Researcher: The target is a sporulation protein from Bacillaceae: MMLKDYLTKMKIGLPKTMVHLDRDVYVAGSVINGTIEIKGGLIKNKIKRYDIDLISTDTHDSIEETLNSHSVFCSLECCPNQTGKISFLLNVPDDIQHISNDFFNYSLSINIDFGNANNITQNVPILIDRH

The starting nanobody is: AVQLQASGGGFVQPGGSLRLSCAASGFTIRYKVMNWFRQAPGKEREFVSEISGSGDNTYYADSVKGRFTISRDNSKNTVYLQMNSLRAEDTATYYCAKRQGSRSATSRGDYWGQGTQVTVSS

The two are predicted to dock like this:
Amino acid sequence: MMLKDYLTKMKIGLPKTMVHLDRDVYVAGSVINGTIEIKGGLIKNKIKRYDIDLISTDTHDSIEETLNSHSVFCSLECCPNQTGKISFLLNVPDDIQHISNDFFNYSLSINIDFGNANNITQNVPILIDRH
Amino acid sequence: AVQLQASGGGFVQPGGSLRLSCAASGFTIRYKVMNWFRQAPGKEREFVSEISGSGDNTYYADSVKGRFTISRDNSKNTVYLQMNSLRAEDTATYYCAKRQGSRSATSRGDYWGQGTQVTVSS
Repeated sequence: MMLKDYLTKMKIGLPKTMVHLDRDVYVAGSVINGTIEIKGGLIKNKIKRYDIDLISTDTHDSIEETLNSHSVFCSLECCPNQTGKISFLLNVPDDIQHISNDFFNYSLSINIDFGNANNITQNVPILIDRH
Repeated sequence: AVQLQASGGGFVQPGGSLRLSCAASGFTIRYKVMNWFRQAPGKEREFVSEISGSGDNTYYADSVKGRFTISRDNSKNTVYLQMNSLRAEDTATYYCAKRQGSRSATSRGDYWGQGTQVTVSS
């Protein structure tokens, strides 16, 4: 087992992600317009699937609900020393009944599968207001 | 008890159509991401389709895109899969599922219903 393989199994040297969103605050019925920048890791990887999930989390019991999801099955290369971009749009449901900042937190959960059991998960907090 | 009951399977000739239904009980499907998967004997489970909690986003495996349509009716607490232009390779047991949380490490929390058999043969 090469050192790169060992470091990758410990999640050292996997690609890194940075998420950019078009707004600081969203409302029910709006559209999240985002970009995922993916900086290549130590070895060449191929993205097989990615998901952007809009999650609400109840602050009292930490129970999560998936409000919306964007899933793409693909074959995208992620090479060392390169930065790729994935653009996405995700609707905020217009009928969110528990849109109260006192009791729920909202986030985007981004999951990127590289095949061969490697993945990256990133959680991006967002604000959804009643207005 | 929480249950997902898939129905509407049967025998159909190539080129035919079927509509599968998945009735949920013990929870409401509003705000839940719902899925269809299929499994042929001796093969691994294969993703077929997904619909968002709002119904605004739908996704399909490449093998069924353009032929299958997922939909939901929250008032009937039911998810549907309209299957058109059926082919022999569509023969499988079809399952509906409710996704719990994000897809990543929480996928083992998904609820699975009993499947309904679809057989496409001449």

Modeller: All structures and effects here are predictions, with no binding measurements involved.

Researcher: Numbering each chain sequentially, binder Ser54 in CDR2 only grazes target Asn68. What does S54W do?

Modeller: It is predicted to impair binding. No reliable pose emerges, but tryptophan may be too bulky for this spot.

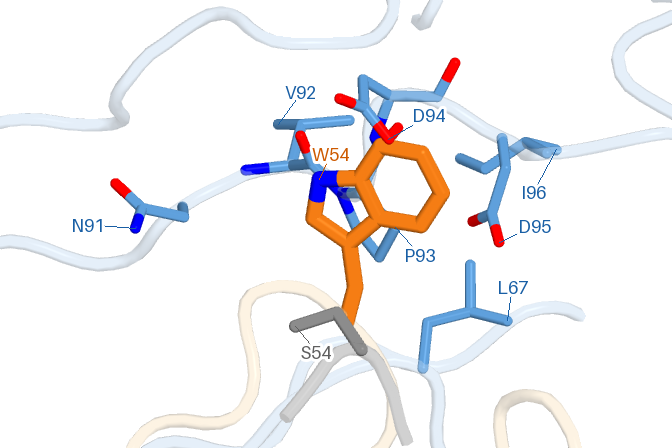
S54W on the earlier pose near target Leu67, Asn91 and Pro93, with the old side chain gray, the new one orange and target residues blue. Dashes in these pictures mark polar contacts in a single prediction; only those that persist from model to model count as bonds in the text.

Researcher: What about Y59Q+G101Y? Binder Tyr59 in CDR2 rests against target Ser71, and the Gly101 backbone in CDR3 hydrogen-bonds to target Thr66.

Modeller: Computed binding goes down, and the placement is uncertain. Either losing an aromatic contact or crowding the loop could be responsible.

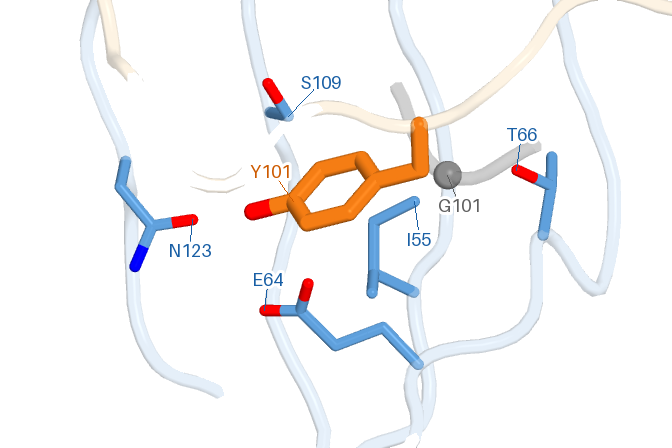
G101Y near target Ile55, Glu64 and Thr66.

Researcher: Arg103 in CDR3 forms salt bridges with target Asp51 and Asp113 and hydrogen bonds with Asp53 and Asn111, though it lies near the target's like-charged Arg49. How does R103G fare?

Modeller: It is expected to be a weaker binder, with no dependable pose. In this arrangement, the salt bridges probably outweigh the repulsion, and glycine cannot supply them.

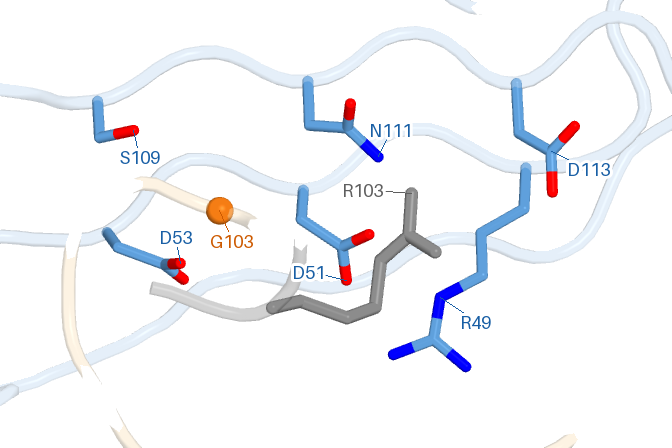
R103G near target Arg49, Asp51 and Asp113.

Researcher: And G101P+S102P? In CDR3, Gly101 bonds to target Thr66, while Ser102 lies against target Asp53 and Ile55.

Modeller: The pair is disfavored by the calculation, and its contacts are unresolved. Consecutive prolines may restrict the loop too much, but their effects cannot be separated.

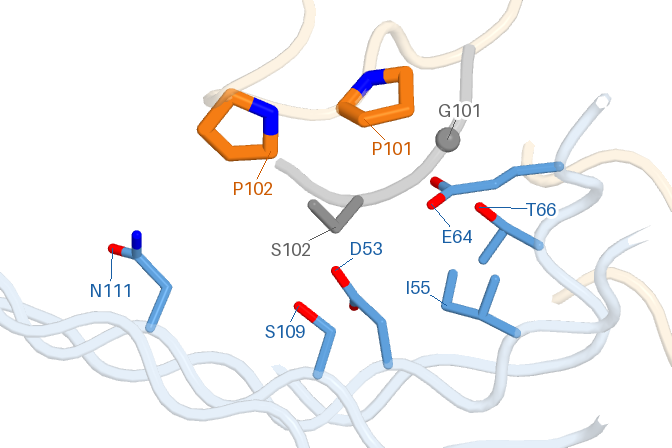
G101P+S102P on the earlier pose near target Asp53, Ile55 and Thr66.

Researcher: G55D+A105G changes a CDR2 and a CDR3 residue, neither in steady contact with the target. What happens?

Modeller: Computed binding goes up, and this variant becomes the reference, the design that further mutations build on. Binder Asp55 touches and hydrogen-bonds to target His70, a good partner for a carboxylate. That may outweigh binder Glu50 now approaching the like-charged target Asp51. Binder Gly105 has no steady contact, but could contribute through loop flexibility.

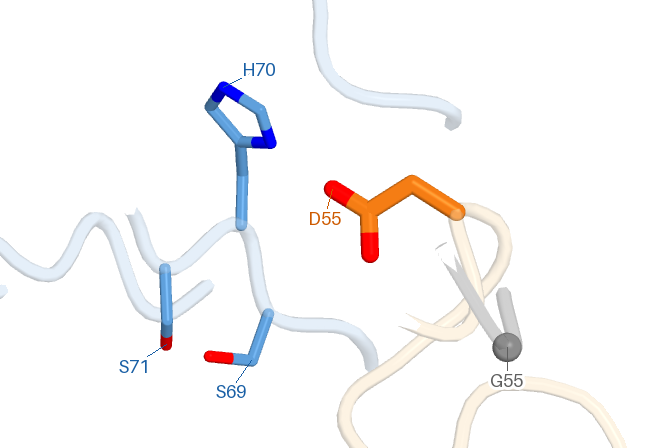
G55D near target Ser69, His70 and Ser71, with the old binder laid onto the new pose.

Researcher: In CDR1, Tyr31 lies against target Asn68 and Pro93, and Val33 brushes target Thr66 and Ser69. What about Y31R+V33Y?

Modeller: It is expected to be a much weaker binder, and it cannot be placed with confidence. Arginine may substitute poorly for the ring, or tyrosine may overfill position 33.

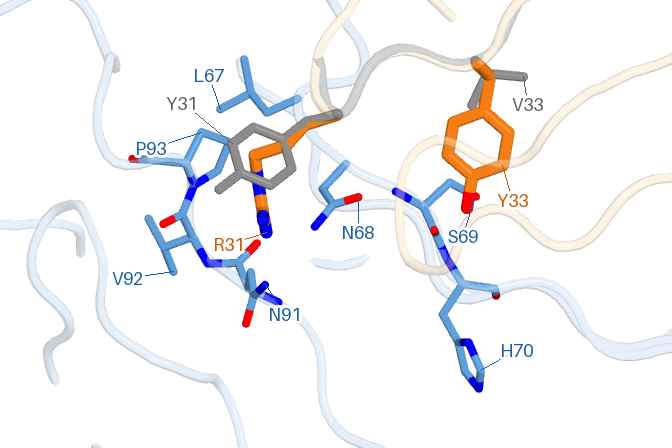
Y31R+V33Y on the earlier pose near target Asn68, Ser69 and Pro93.

Researcher: Y31G+S102G removes the binder's ring beside target Asn68 and Pro93 and its serine side chain beside target Asp53 and Ile55. What follows?

Modeller: Computed binding goes down sharply. No clear pose results, but two glycines plausibly cost contact surface and loosen both loops.

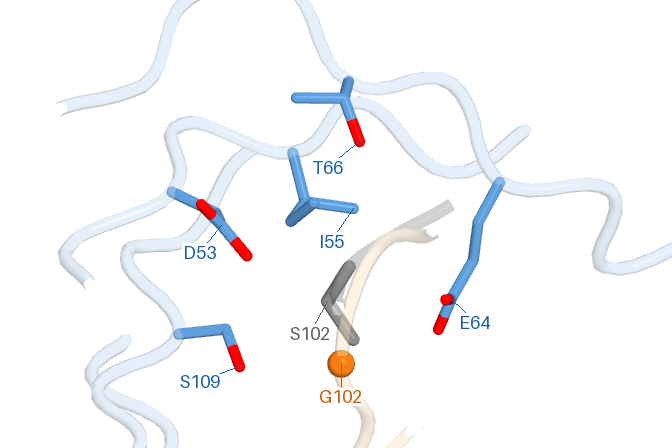
S102G near target Asp53 and Ile55.

Researcher: In CDR2, Asp55 hydrogen-bonds to target His70, and Asn57 to the backbone of target Ser71. How does D55L+N57H compare?

Modeller: The calculation disfavors it and leaves its position unsettled. Leucine's side chain cannot hydrogen-bond, and histidine may not match asparagine's geometry, so either could matter.

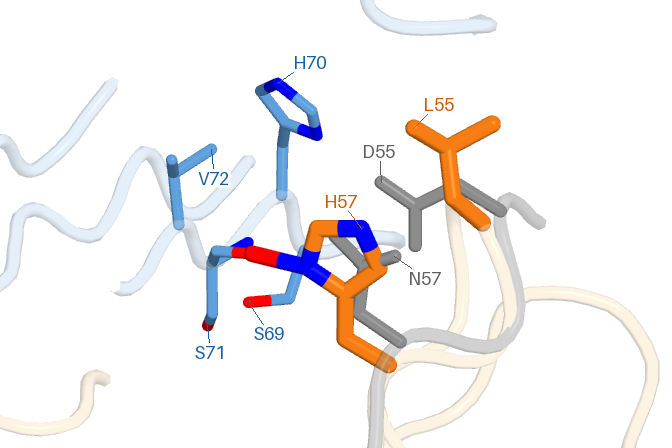
D55L+N57H near target His70 and Ser71.

Researcher: What of V33Y+R103H? Binder Val33 skims target Thr66 and Ser69, while binder Arg103 pairs with target Asp51 and Asp113.

Modeller: It is predicted to impair binding severely, with no trustworthy pose. Mostly neutral histidine would be unlikely to keep those salt bridges. Both variants carrying binder Tyr33 fare badly, though neither isolates it.

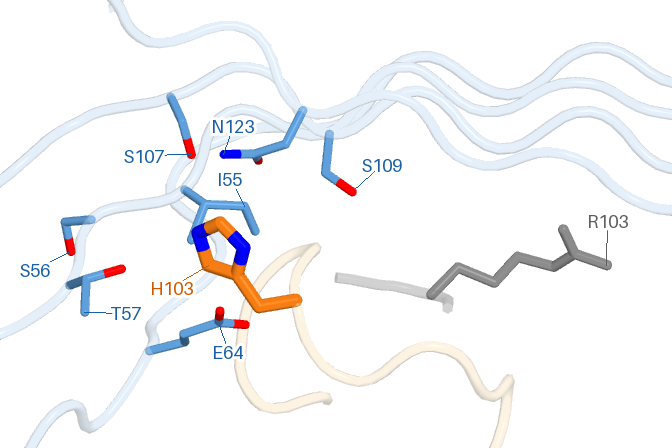
R103H on the earlier pose near target Ile55, Thr57 and Glu64.

Researcher: Binder Tyr59 now contacts target Arg49 and Phe73, and binder Ser102 still meets target Asp53 and Ile55. What does Y59W+S102M give?

Modeller: It is strongly disfavored by the calculation. Its contacts are uncertain, but both side chains grow, so crowding is a possible cause.

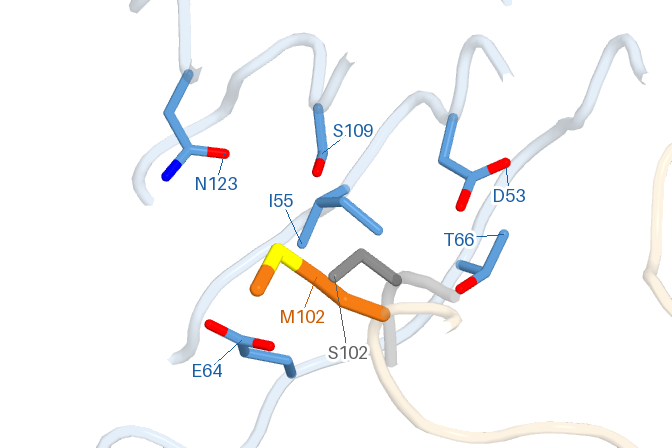
S102M near target Asp53, Ile55 and Ser109.

Researcher: And S54D+S102T? Binder Ser54 now hydrogen-bonds to target Asn68, with binder Ser102 against target Asp53 and Ile55.

Modeller: Computed binding is about unchanged, so the reference stays. Binder Asp54 keeps the bonds to target Asn68 and adds contacts with Ser69, Leu90 and Asn91. However, binder Thr102 touches only target Ile55, binder Gly53 loses its backbone bond to target Ser69, and binder Ser104 leaves target Thr121. Gains and losses seem to cancel.

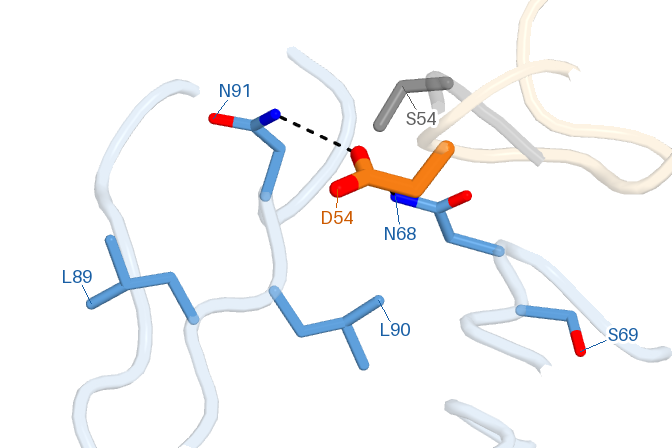
S54D near target Asn68, Leu90 and Asn91.

Researcher: Ser52 in CDR2 lightly contacts target Ser69 and Ser71, and its neighbor Ser54 bonds to target Asn68. How does S52K+S54T do?

Modeller: It is expected to be a far weaker binder, and no convincing pose emerges. A long lysine or a branched threonine may keep CDR2 from lying close to the target strand.

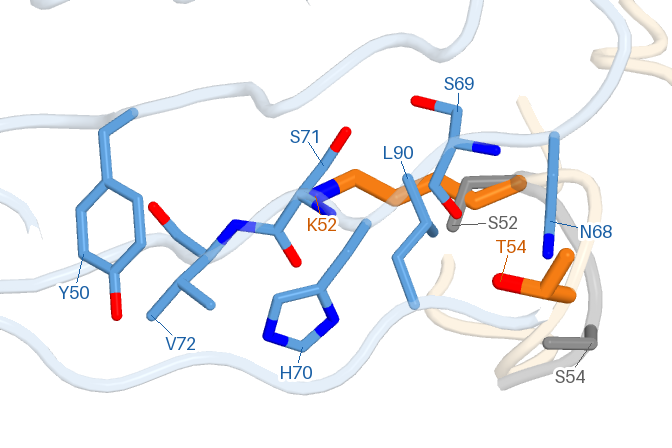
S52K+S54T on the earlier pose near target Asn68, Ser69 and Ser71.

Researcher: What does Y31V do alone, replacing the binder's ring against target Asn68 and Pro93?

Modeller: Computed binding goes down steeply. The pose is undetermined, but this single mutation shows that the tyrosine matters to the prediction. Aromatic rings stack well on proline, and valine probably lacks the reach.

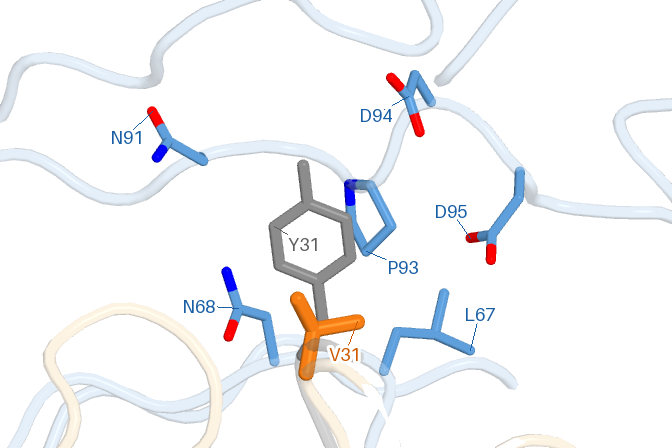
Y31V near target Asn68 and Pro93.

Researcher: In CDR3, Gly101 has its backbone bond to target Thr66, and Gly109 has no steady contact. What about G101P+G109Y?

Modeller: It is predicted to improve binding and becomes the reference. The pose shifts, with binder Pro101 settling against target Asp53 and Ile55 and binder Tyr109 just reaching target Arg49. Binder Tyr31 and Lys32 gain hydrogen bonds to the target backbone at Ser69 and Thr66, while binder Ser54, Asp55 and Asn57 lose bonds to target Asn68, His70 and Ser71, respectively.

Proline may stiffen the loop while covering nonpolar surface, although neither mutation is isolated. The earlier double proline may therefore have suffered from S102P or from its different background.

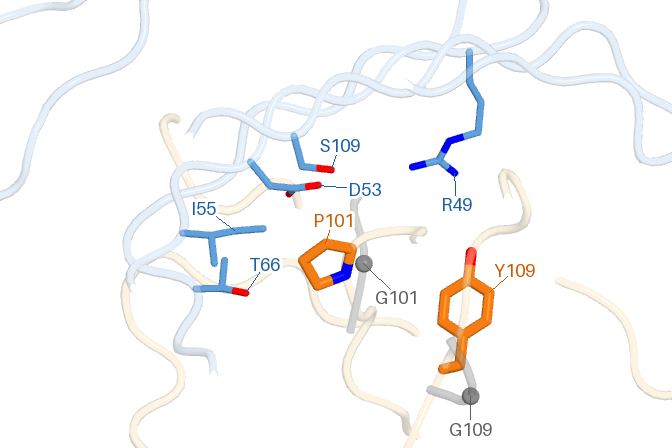
G101P+G109Y near target Arg49, Asp53 and Ile55, with the old binder laid onto the new pose.

Researcher: The backbone of binder Gly105 now hydrogen-bonds to target Asn119. What does G105F do?

Modeller: The calculation disfavors it. Binder Phe105 finds no steady contact, and binder Ser54 loses a hydrogen bond to target His70. The loop may need glycine's flexibility here, and the ring gains nothing in return.

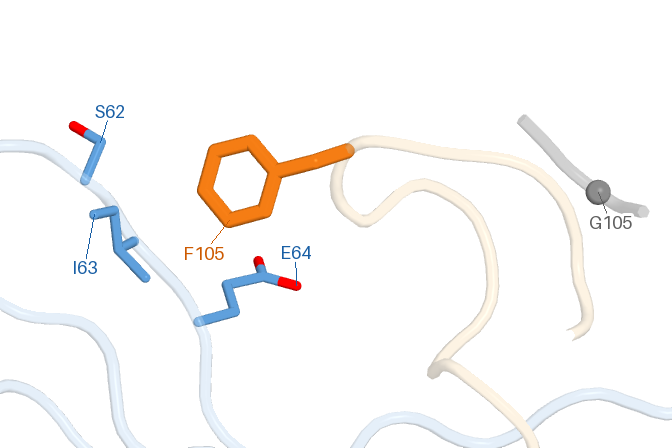
G105F near target Ser62, Ile63 and Glu64, with the old binder laid onto the new pose.

Researcher: And Y31S+P101V? Binder Tyr31 meets target Asn68, Ser69 and Pro93, and binder Pro101 meets target Asp53 and Ile55.

Modeller: Computed binding goes down. Binder Val101 keeps proline's contacts and adds a backbone bond to target Thr66, but binder Ser31 retains only target Asn68. Binder Lys32 and Gly53 also lose their bonds to the target backbone. The missing ring is the likelier cause, given Y31V, though valine may contribute.

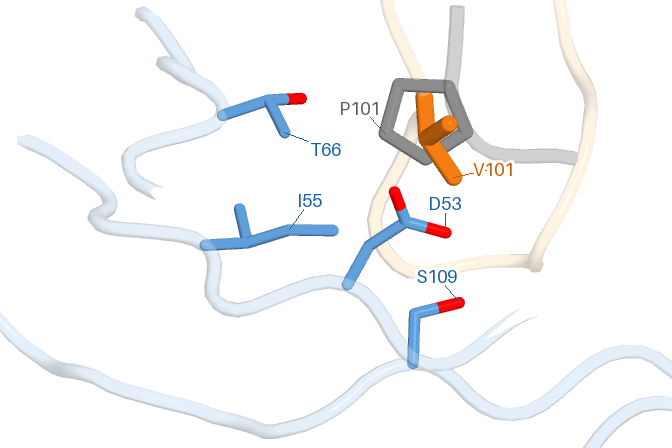
P101V near target Asp53, Ile55 and Thr66.

Researcher: In the shifted pose, binder Arg103 forms a salt bridge with target Glu64. How does R103V fare?

Modeller: It is favored by the calculation and becomes the reference. Binder Val103 nestles against target Ile55 and Glu64, bonding to the latter through its backbone. Binder Ser102 also bonds to that glutamate, and binder Pro101 reaches target Thr66. The binder's Glu50 is no longer close to target Asp51, although its Gly105 loses the bond to target Asn119.

Arginine had already left its original acidic partners, which may explain the contrast with R103G. Valine also offers nonpolar surface to target Ile55, which glycine cannot.

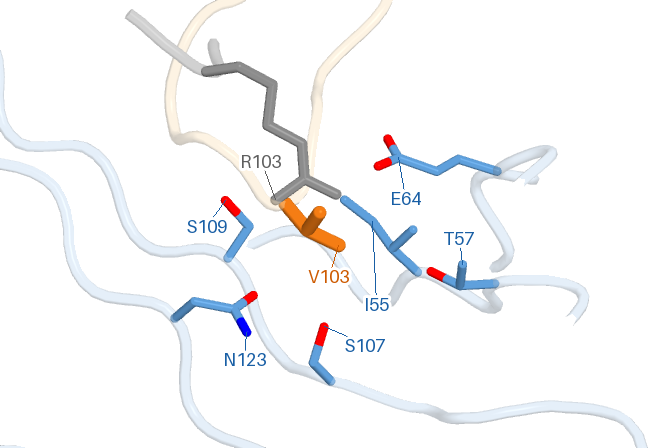
R103V near target Ile55, Thr57 and Glu64, with the old binder laid onto the new pose.

Researcher: What about Y31L+E50I? Binder Tyr31 contacts target Asn68, Ser69 and Pro93, while Glu50 in CDR2 forms a salt bridge with target Arg49 and touches Phe73.

Modeller: It is predicted to impair binding greatly. Binder Leu31 keeps tyrosine's partners and binder Ile50 still touches target Phe73, but the salt bridge is gone. Binder Ser54 trades target His70 for Asn68, and binder Arg30 gains a salt bridge with target Asp95. Losing the pairing with target Arg49 is a plausible cause, though leucine may also fit less well than the ring.

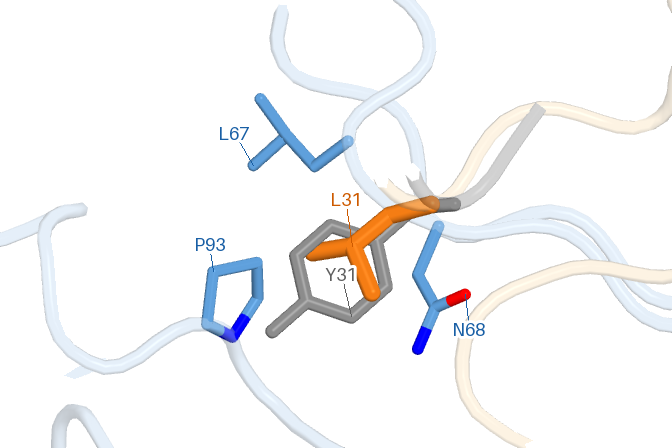
Y31L near target Leu67, Asn68 and Pro93.

Researcher: Which design ranks highest overall?

Modeller: The one carrying G55D+G101P+R103V+A105G+G109Y, which has a confidently modelled interface and is expected to be a much stronger binder than the start: AVQLQASGGGFVQPGGSLRLSCAASGFTIRYKVMNWFRQAPGKEREFVSEISGSDDNTYYADSVKGRFTISRDNSKNTVYLQMNSLRAEDTATYYCAKRQPSVSGTSRYDYWGQGTQVTVSS

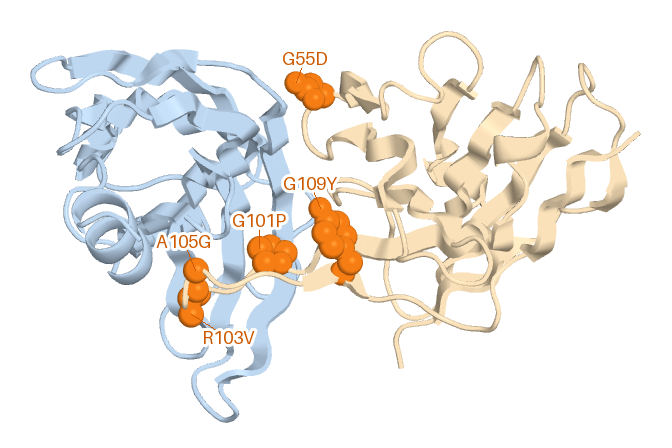
The final complex, with the target pale blue, the binder pale orange and side chains that differ from the start as orange spheres.

Researcher: What does this target want from a binder?

Modeller: The predictions favor a close fit along its exposed strands. In CDR1, that means aromatic Tyr31 against target Asn68 and Pro93, and Lys32 bonding to target Thr66. In CDR2, small Ser52, Gly53 and Ser54 hydrogen-bond along target Ser69 to Ser71. Binder Phe47 and Tyr59 put rings against target Phe73. For charge pairing, acidic binder Glu50 meets target Arg49, and basic binder Arg99 meets target Asp51 and Asp53, although position 99 is never varied. In CDR3, compact, nonpolar Pro101 and Val103 cover target Ile55, with a small polar Ser102 between them.

The calculation disfavors small replacements for binder Tyr31 and bulky aromatics at binder positions 54 and 105. Less certainly, since the evidence comes from paired mutations, it also disfavors large side chains at 33, 52 and 102, proline at both 101 and 102, and losing the negative charge at 50.